# Designing a nanobody against SdhE

The target is the FAD assembly factor SdhE from Pseudomonadota: MLAEVAKLRWRCRRGMRELDAILTNFLQTSYESLSVDDKVRFEALLELPDPELHAYLLGRYDATDANVEALLNRIRTEFHS

The starting binder is a nanobody of 117 residues: EVQLVESGGGLVQPGGSLRLSCVGSGRTFDDGITGWYRQAPGQEPEFLARITSDGSIKYADSVKGRFTISRDLAKSTVYLQMDYLKPEDTAVYYCNAFPLPTLSLAWGQGTQVTVSS

Modelled complex:
Amino acid sequence: MLAEVAKLRWRCRRGMRELDAILTNFLQTSYESLSVDDKVRFEALLELPDPELHAYLLGRYDATDANVEALLNRIRTEFHS
Amino acid sequence: EVQLVESGGGLVQPGGSLRLSCVGSGRTFDDGITGWYRQAPGQEPEFLARITSDGSIKYADSVKGRFTISRDLAKSTVYLQMDYLKPEDTAVYYCNAFPLPTLSLAWGQGTQVTVSS
């Protein structure tokens, strides 16, 4: 459990300061409360190229899947609130 | 819309092997992430393995060395080779896909694997 969270924290550090801050904040505040599906979605989003993931997290791109868009909105809201 | 169908499950004895297949519609596996999970009754789904479009592979520690994920993009199929099966591997096995063009998580319906003498 702790090793898995530490591995996720390492994956959230991508070398882009704004992206790192957004992802690390969400990992610390909300990841453990996610449903199984949303945990899968979050981990899969980390496999996106940094420019694309950043565009989604800034709200420049909207996901067509309602569940992915809801997760993105939660990440955005928790960082900016 | 993405459709995934698992097959290859069945009854095997401890120490045996099975090869699961996950067939996806169209170019489901060309871009994105594909993985295998399993769920025993009364438990949460457990991550087993995943492969990204660039070929990066990850295994759960519980199956590393016994399970092998692979793919055949021409057949739109992802495989899970399971060796040295144990009774605790008994579960319904699911594949999933997260295609980058759609960013839509899709799950298959599952295939039962039972390891018992």

The site is largely helical and mixes nonpolar side chains with charged ones. At the start, the binder's CDR3 loop lies against target V40, R41, A44, L48 and their neighbours. CDR1 and CDR2 meet target E47, while the framework covers target V36 and V40.

All structures and binding effects here are computational predictions, with no experimental measurement behind them. Numbering is sequential along each chain and follows no antibody scheme. Each round edits the current lead, initially the starting binder, and edits carry forward only if the variant takes its place.

## CDR3 and the neighbouring loops

Round 1. Binder F98 rests on target R41 and A44, and binder L100 on target L48. In the model, does F to W at position 98, with L to W at position 100, tighten or loosen the complex?

Result: It loosens the modelled complex, and no reliable pose emerges. Two bulky indole rings may crowd this surface, though neither can be blamed individually.

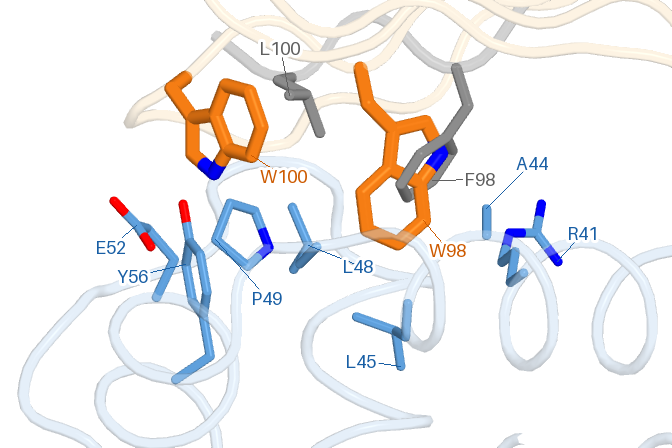
F to W at position 98 and L to W at position 100 near target R41, A44 and L48, with old side chains gray, new ones orange and target residues blue. The close-ups each come from a single predicted structure, whose polar contacts are dashed; some don't hold up in repeat predictions, and the text doesn't count them.

Round 2. Binder L105 lies against target D37, V40 and R41, while F98 and L100 hold the contacts just described. True or false: F to M at position 98, L to V at position 100 and L to E at position 105 together favor predicted binding.

Result: False; they disfavor predicted binding and leave the pose uncertain. Removing a ring, shortening a side chain and putting an acid near target D37 could each contribute.

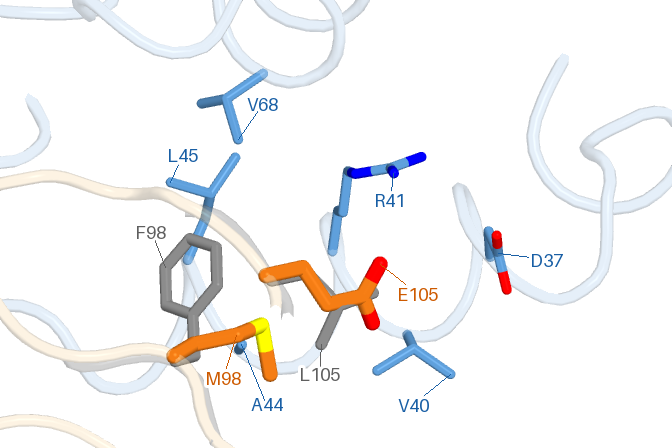
F to M at position 98 and L to E at position 105, overlaid on the earlier pose near target D37, V40, R41 and A44.

Round 3. Binder R50 forms a salt bridge with target E47 but also sits near the positive target R11. Is the variant with R to S at position 50 a poorer predicted binder than the current lead?

Result: No, it is predicted to be about equivalent and is not kept. Its placement is uncertain, but losing an attraction and a repulsion together may roughly cancel out.

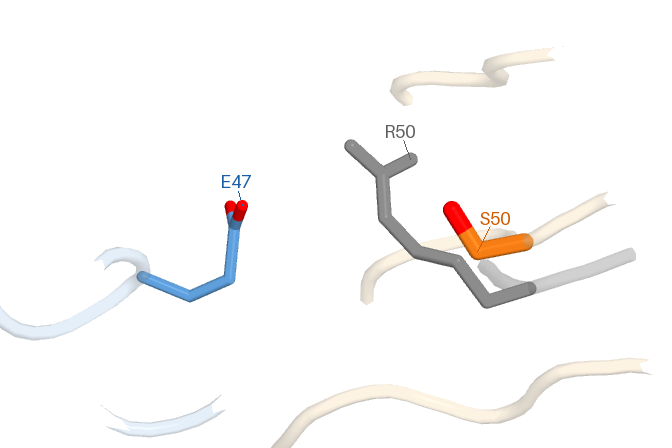
R to S at position 50, beside target E47.

Round 4. Binder S53 has no steady contact, while binder S104 touches and hydrogen-bonds to target D65. Any predicted binding penalty from S to T at position 53 with S to D at position 104?

Result: None is predicted, and no bonus either, so the current lead stays. An acid beside target D65 might be expected to repel it, and without a dependable pose the tie goes unexplained.

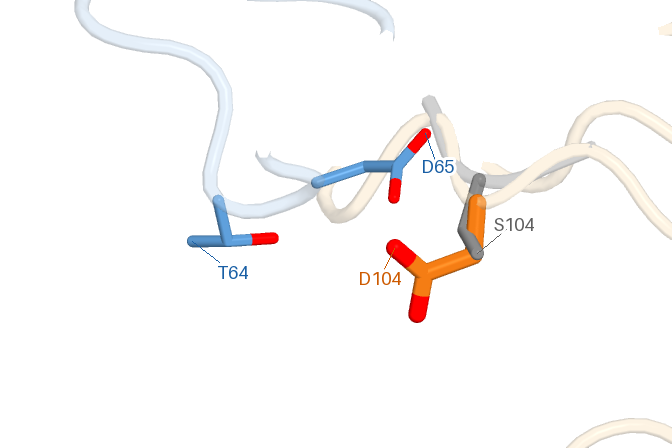
S to D at position 104, near target T64 and D65.

Round 5. Binder L105 sits against target D37, V40 and R41. How does L to Y at position 105 change predicted affinity?

Result: It probably lowers it. The model settles on no clear pose, but a rigid ring with a polar tip may fit poorly in the space leucine occupies.

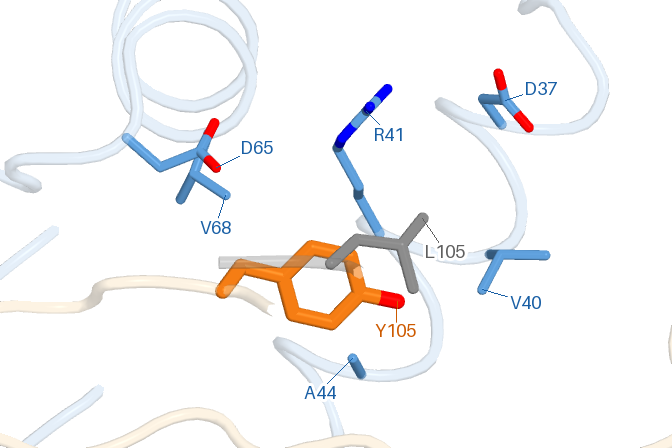
L to Y at position 105, near target D37, V40 and R41.

Round 6. Binder I33 touches target E47, and binder F98 touches target R41 and A44. In the model, does I to H at position 33, with F to Y at position 98, tighten or loosen the complex?

Result: It loosens the modelled complex, whose geometry is unclear. Both edits put polar atoms where nonpolar side chains made contact, which may be costly without good hydrogen-bond partners.

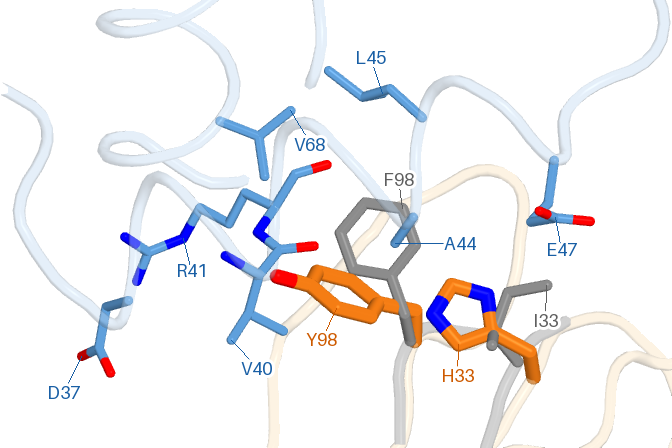
I to H at position 33 and F to Y at position 98, overlaid on the earlier pose near target R41, A44 and E47.

Round 7. Binder F98 covers target R41 and A44, and binder S104 hydrogen-bonds to target D65. True or false: F to Y at position 98 with S to G at position 104 favors predicted binding.

Result: False; the pair disfavors predicted binding and gives no trustworthy pose. Glycine has no side-chain hydroxyl for target D65 and may make the loop floppier, but the tyrosine could also be responsible.

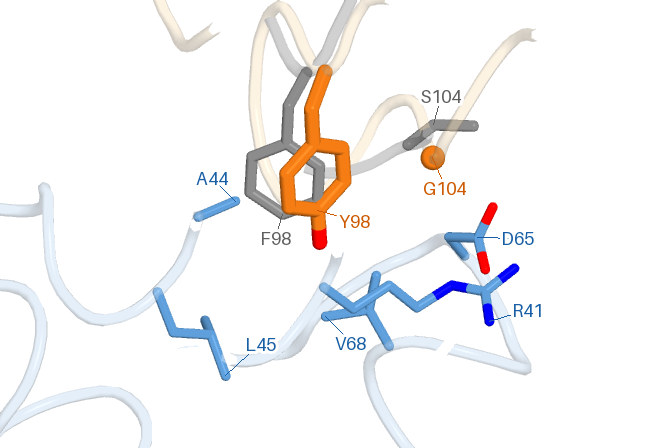
F to Y at position 98 and S to G at position 104, near target R41, A44 and D65.

## CDR3 along target D37 to V68

Round 8. Binder L105 reaches target D37, V40 and R41. Is the variant with L to V at position 105 a poorer predicted binder than the current lead?

Result: Yes, a poorer predicted binder, with an unresolved pose. Valine is nonpolar but shorter and branched nearer the backbone. Together with round 5, this suggests that leucine's particular shape matters.

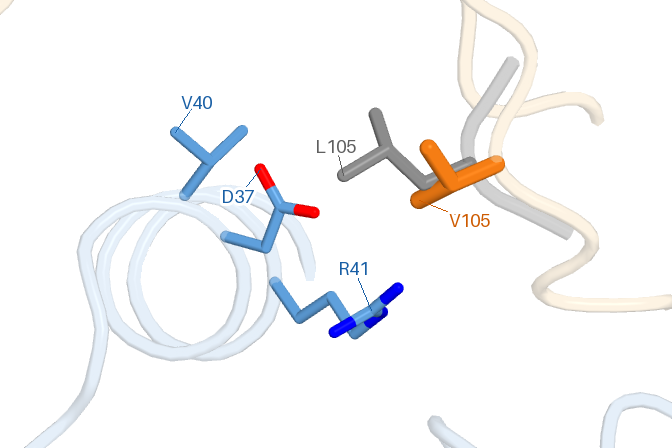
L to V at position 105, overlaid on the earlier pose near target D37, V40 and R41.

Round 9. The ring of binder F98 leans on target R41 and A44. Any predicted binding penalty from F to E at position 98?

Result: Yes, a predicted penalty, and the binder cannot be placed reliably. Glutamate could in principle pair with target R41, but this spot seems to need a nonpolar ring more than a complementary charge.

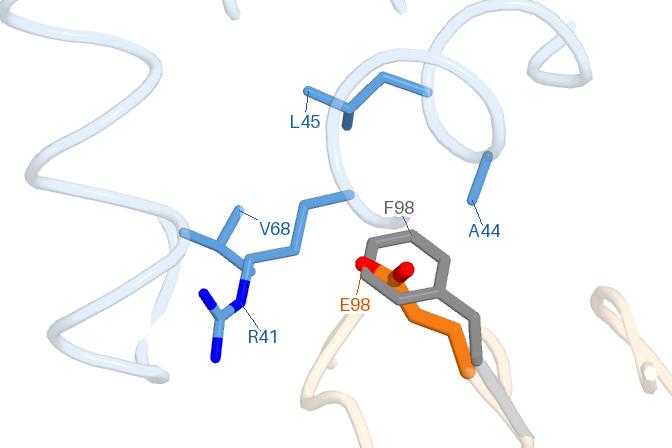
F to E at position 98, overlaid on the earlier pose near target R41, A44 and V68.

Round 10. Binder L103 contacts target L48, Y56 and V68, and binder L105 contacts target D37, V40 and R41. How does L to R at position 103, with L to Y at position 105, change predicted affinity?

Result: It probably lowers it, and the pose is doubtful. Arginine brings charge to a hydrophobic patch, but its effect is unknown because the tyrosine alone already lowers predicted affinity.

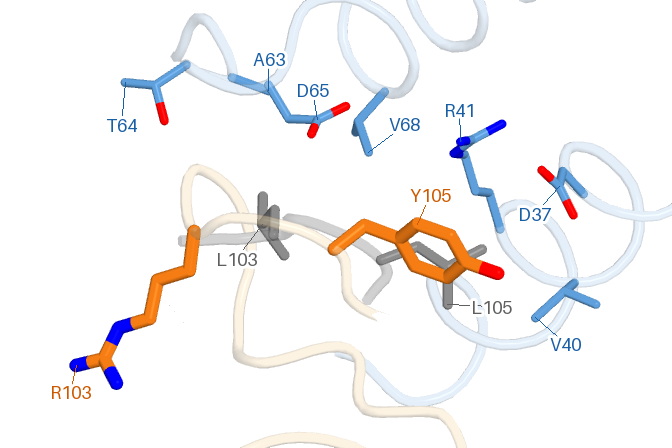
L to R at position 103 and L to Y at position 105, overlaid on the earlier pose near target V40, R41, D65 and V68.

Round 11. Binder T102 only grazes target T64 and D65. In the model, does T to S at position 102 tighten or loosen the complex?

Result: Neither; modelled binding is about unchanged and the edit is dropped. Serine still brushes target T64. Elsewhere, binder W107 gains contact with target D37 and binder R50 loses its salt bridge to target E47. The missing methyl group probably does little at this edge.

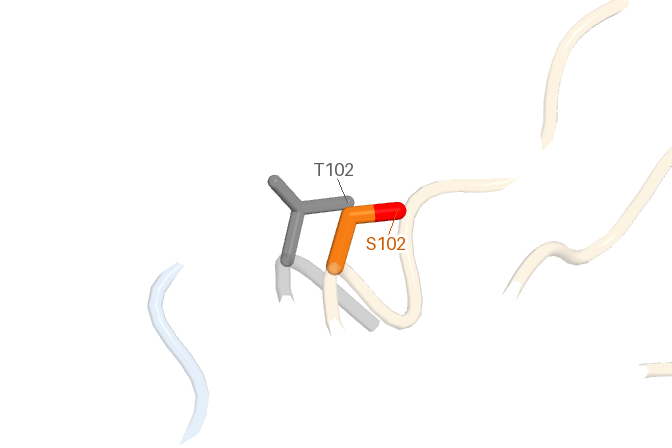
T to S at position 102, with no target residue close enough to be drawn.

Round 12. Binder L100 touches target L48, and binder L105 touches target D37, V40 and R41. True or false: L to Y at position 100 with L to W at position 105 favors predicted binding.

Result: False; the pair disfavors predicted binding and yields no firm pose. Tryptophan may be too large for position 105, although this round cannot separate the two edits.

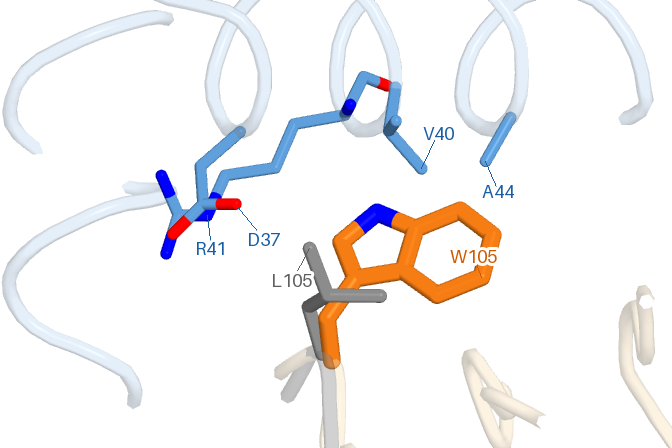
L to W at position 105, overlaid on the earlier pose near target D37, V40, R41 and A44.

Round 13. Binder L100 rests against target L48. Is the variant with only L to Y at position 100 a poorer predicted binder than the current lead?

Result: No, it is a far better predicted binder and becomes the current lead. Y100 still meets target L48. Salt bridges appear from binder E44 to target K39 and from binder K58 to target E47, and binder F98 gains target V40 as L105 loses it.

Tyrosine's flat ring may seat the loop better than leucine or the shorter valine, without tryptophan's bulk. The result also points to W105 as the liability in round 12.

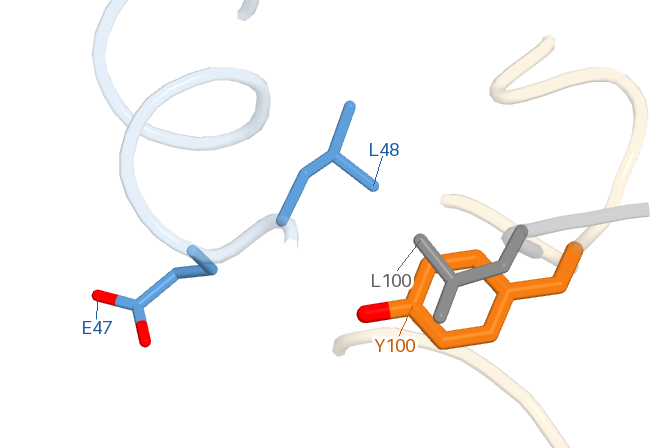
L to Y at position 100, near target E47 and L48.

## The loops facing target E47 and D65

Round 14. Binder K58 pairs with target E47 near the like charge of target R11, and binder S104 hydrogen-bonds to target D65. Any predicted binding penalty from K to R at position 58 with S to T at position 104?

Result: None; it is a predicted bonus, and both edits enter the current lead. R58 keeps the salt bridge and now lies against target R11 and E47, despite sharing R11's charge. T104 keeps the hydrogen bond. Arginine's broader tip may add contact and threonine may steady the loop, but their shares are unknown.

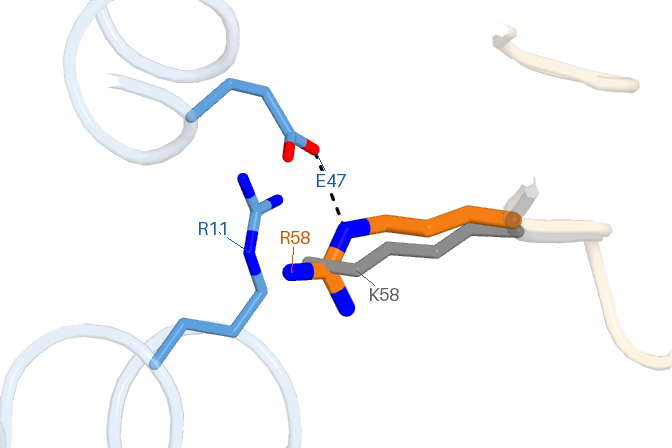
K to R at position 58, near target R11 and E47.

Round 15. Binder I33 now touches target A44 and E47, while binder G32 and D54 make no lasting contact. How do G to A at position 32, I to F at position 33 and D to G at position 54 change predicted affinity?

Result: They probably raise it, and all three enter the current lead. The pose shifts, with F33 spanning target V40, E43, A44 and E47. Binder R58 gains a salt bridge to target E43, Y37 reaches target V36 and F98 reaches target V68. Binder R50 lets go of target E47, and binder E44 of target K39.

The ring's wider coverage of the helix is a plausible cause. A32 and G54 still make no steady contact, but could act through loop shape.

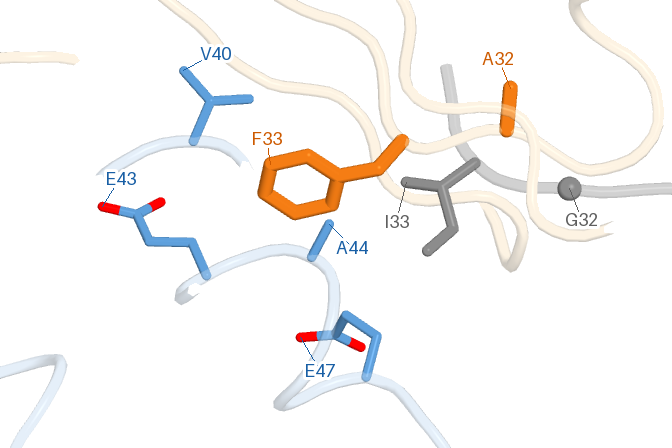
I to F at position 33 and G to A at position 32, near target V40, E43, A44 and E47.

## The helix around target V40 and A44

Round 16. Binder N96 skims target V40. Binder Y100 now lies on target A44 and L48 and hydrogen-bonds to the A44 backbone. In the model, does N to Q at position 96, with Y to L at position 100, tighten or loosen the complex?

Result: It greatly loosens the modelled complex. Q96 rests on target V40, but L100 touches target E47 in place of tyrosine's partners. Binder L103 loses target V68, and T104 loses its bond to target D65. Given round 13, removing tyrosine's ring and hydroxyl is the likelier cause, though Q96 may contribute.

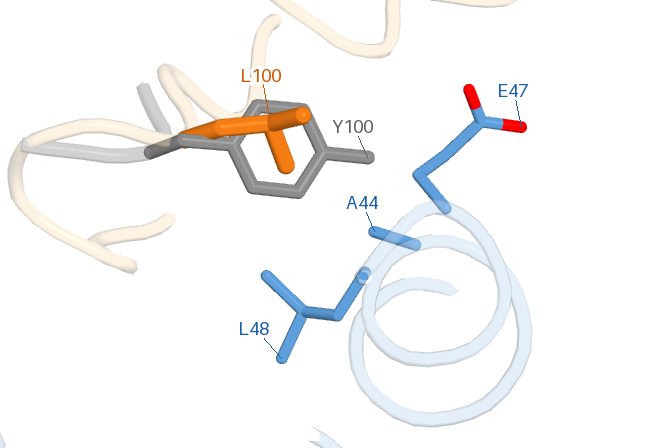
Y to L at position 100, near target A44, E47 and L48.

Round 17. Binder F33 covers target V40, E43, A44 and E47, and binder F98 covers target R41, A44 and V68. True or false: F to Y at position 33 with F to Y at position 98 favors predicted binding.

Result: False; the pair strongly disfavors predicted binding. Both rings keep their partners, and Y33 adds a hydrogen bond to target E43. Binder R58 gains contact with target K7, and L103 trades target V68 for Y56. These contacts do not explain so large a drop. Burying a hydroxyl may be costly, and every variant carrying Y98 fares worse, though none tests it alone.

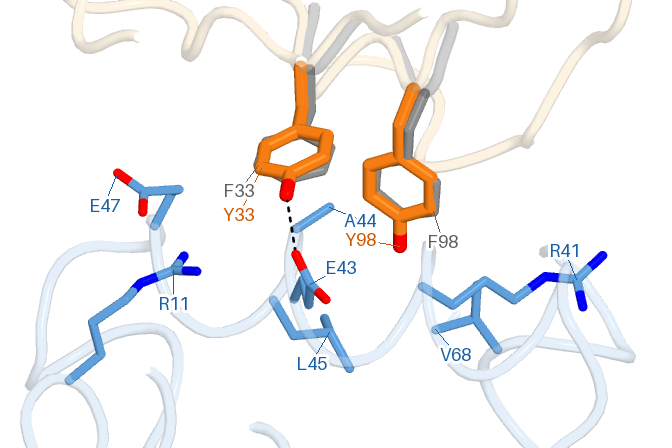
F to Y at positions 33 and 98, near target R41, E43, A44, E47 and V68.

Round 18. Binder F33 stretches across target V40, E43, A44 and E47. Is the variant with F to L at position 33 a poorer predicted binder than the current lead?

Result: Yes, a much poorer predicted binder. L33 reaches only target A44 and E47. Binder Y37 and W107 lose target V36, although W107 gains V40, and binder Y100 loses its packing against target A44. This single edit suggests that the phenyl ring both covers the helix and holds neighbouring contacts in place.

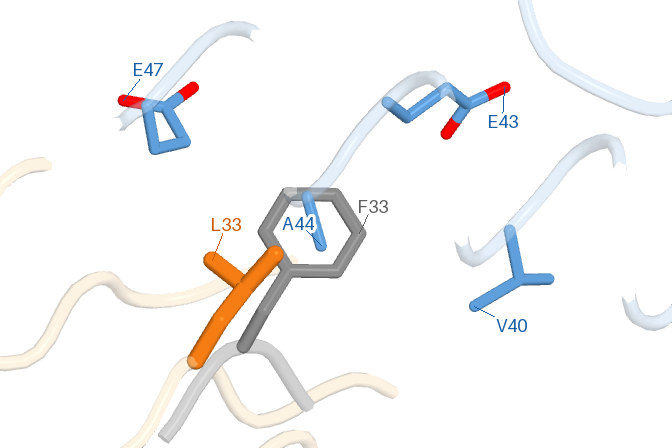
F to L at position 33, near target V40, E43, A44 and E47.

Round 19. Binder L105 now sits on target D37 and V40. Any predicted binding penalty from L to F at position 105?

Result: Yes, a large predicted penalty. The pose shifts, and F105 merely brushes target R41, A44, D65 and V68. Binder Y37 loses target V36 and V40, and P45 loses V36. Instead, binder F47 meets both valines and R50 meets V40. The ring probably cannot fit leucine's space and displaces the binder.

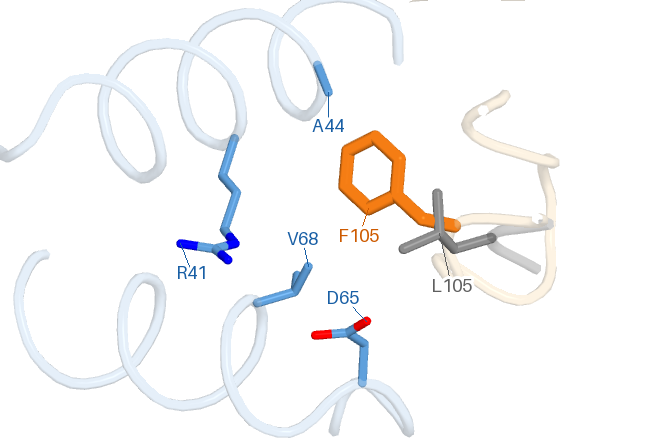
L to F at position 105, with the old binder overlaid on the new pose near target R41, A44, D65 and V68.

## The whole interface

The best design overall comes from round 15. It differs from the start by A32, F33, G54, R58, Y100 and T104, is predicted to bind far better, and has a confidently modelled interface.

Its sequence is: EVQLVESGGGLVQPGGSLRLSCVGSGRTFDDAFTGWYRQAPGQEPEFLARITSGGSIRYADSVKGRFTISRDLAKSTVYLQMDYLKPEDTAVYYCNAFPYPTLTLAWGQGTQVTVSS

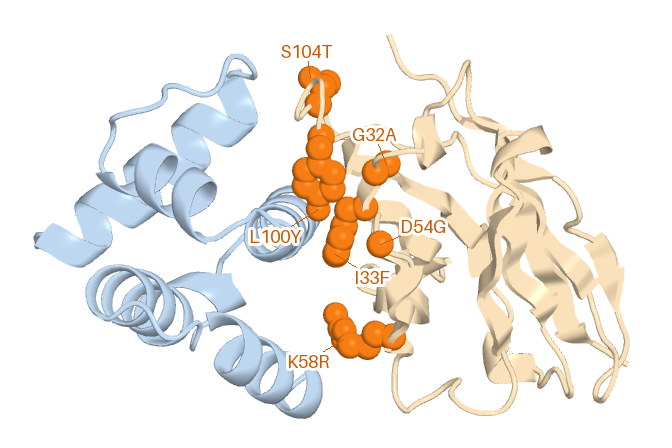
The final complex, with the target pale blue, the binder pale orange and side chains that differ from the start shown as orange spheres.

## What SdhE wants from a binder

The predictions favor three aromatic binder residues around target A44. Phenylalanine at position 33 spans the helix from target V40 to E47, and phenylalanine at 98 covers target R41, A44 and V68. Tyrosine at 100 meets target L48 and hydrogen-bonds to the A44 backbone.

Beside them, the predictions favor leucine at binder position 105, against target D37 and V40. Binder L103 covers target V68, and a small hydroxyl side chain at 104 bonds to target D65. Framework residues Y37, P45 and W107 gather around target V36, with W107 also bonding to target D37. At the rim, binder R58 pairs with target E4 and E43, though its benefit is never isolated.

The predictions argue against shortening position 105 or giving it a ring, putting an acid at 98, and using leucine at 33 or 100. Tyrosines at 33 and 98 together are also disfavored. The edits tried at 50, 53 and 102 make little predicted difference. Overall, the models favor closely fitting nonpolar shapes at the centre of this site, with charge kept to the edges.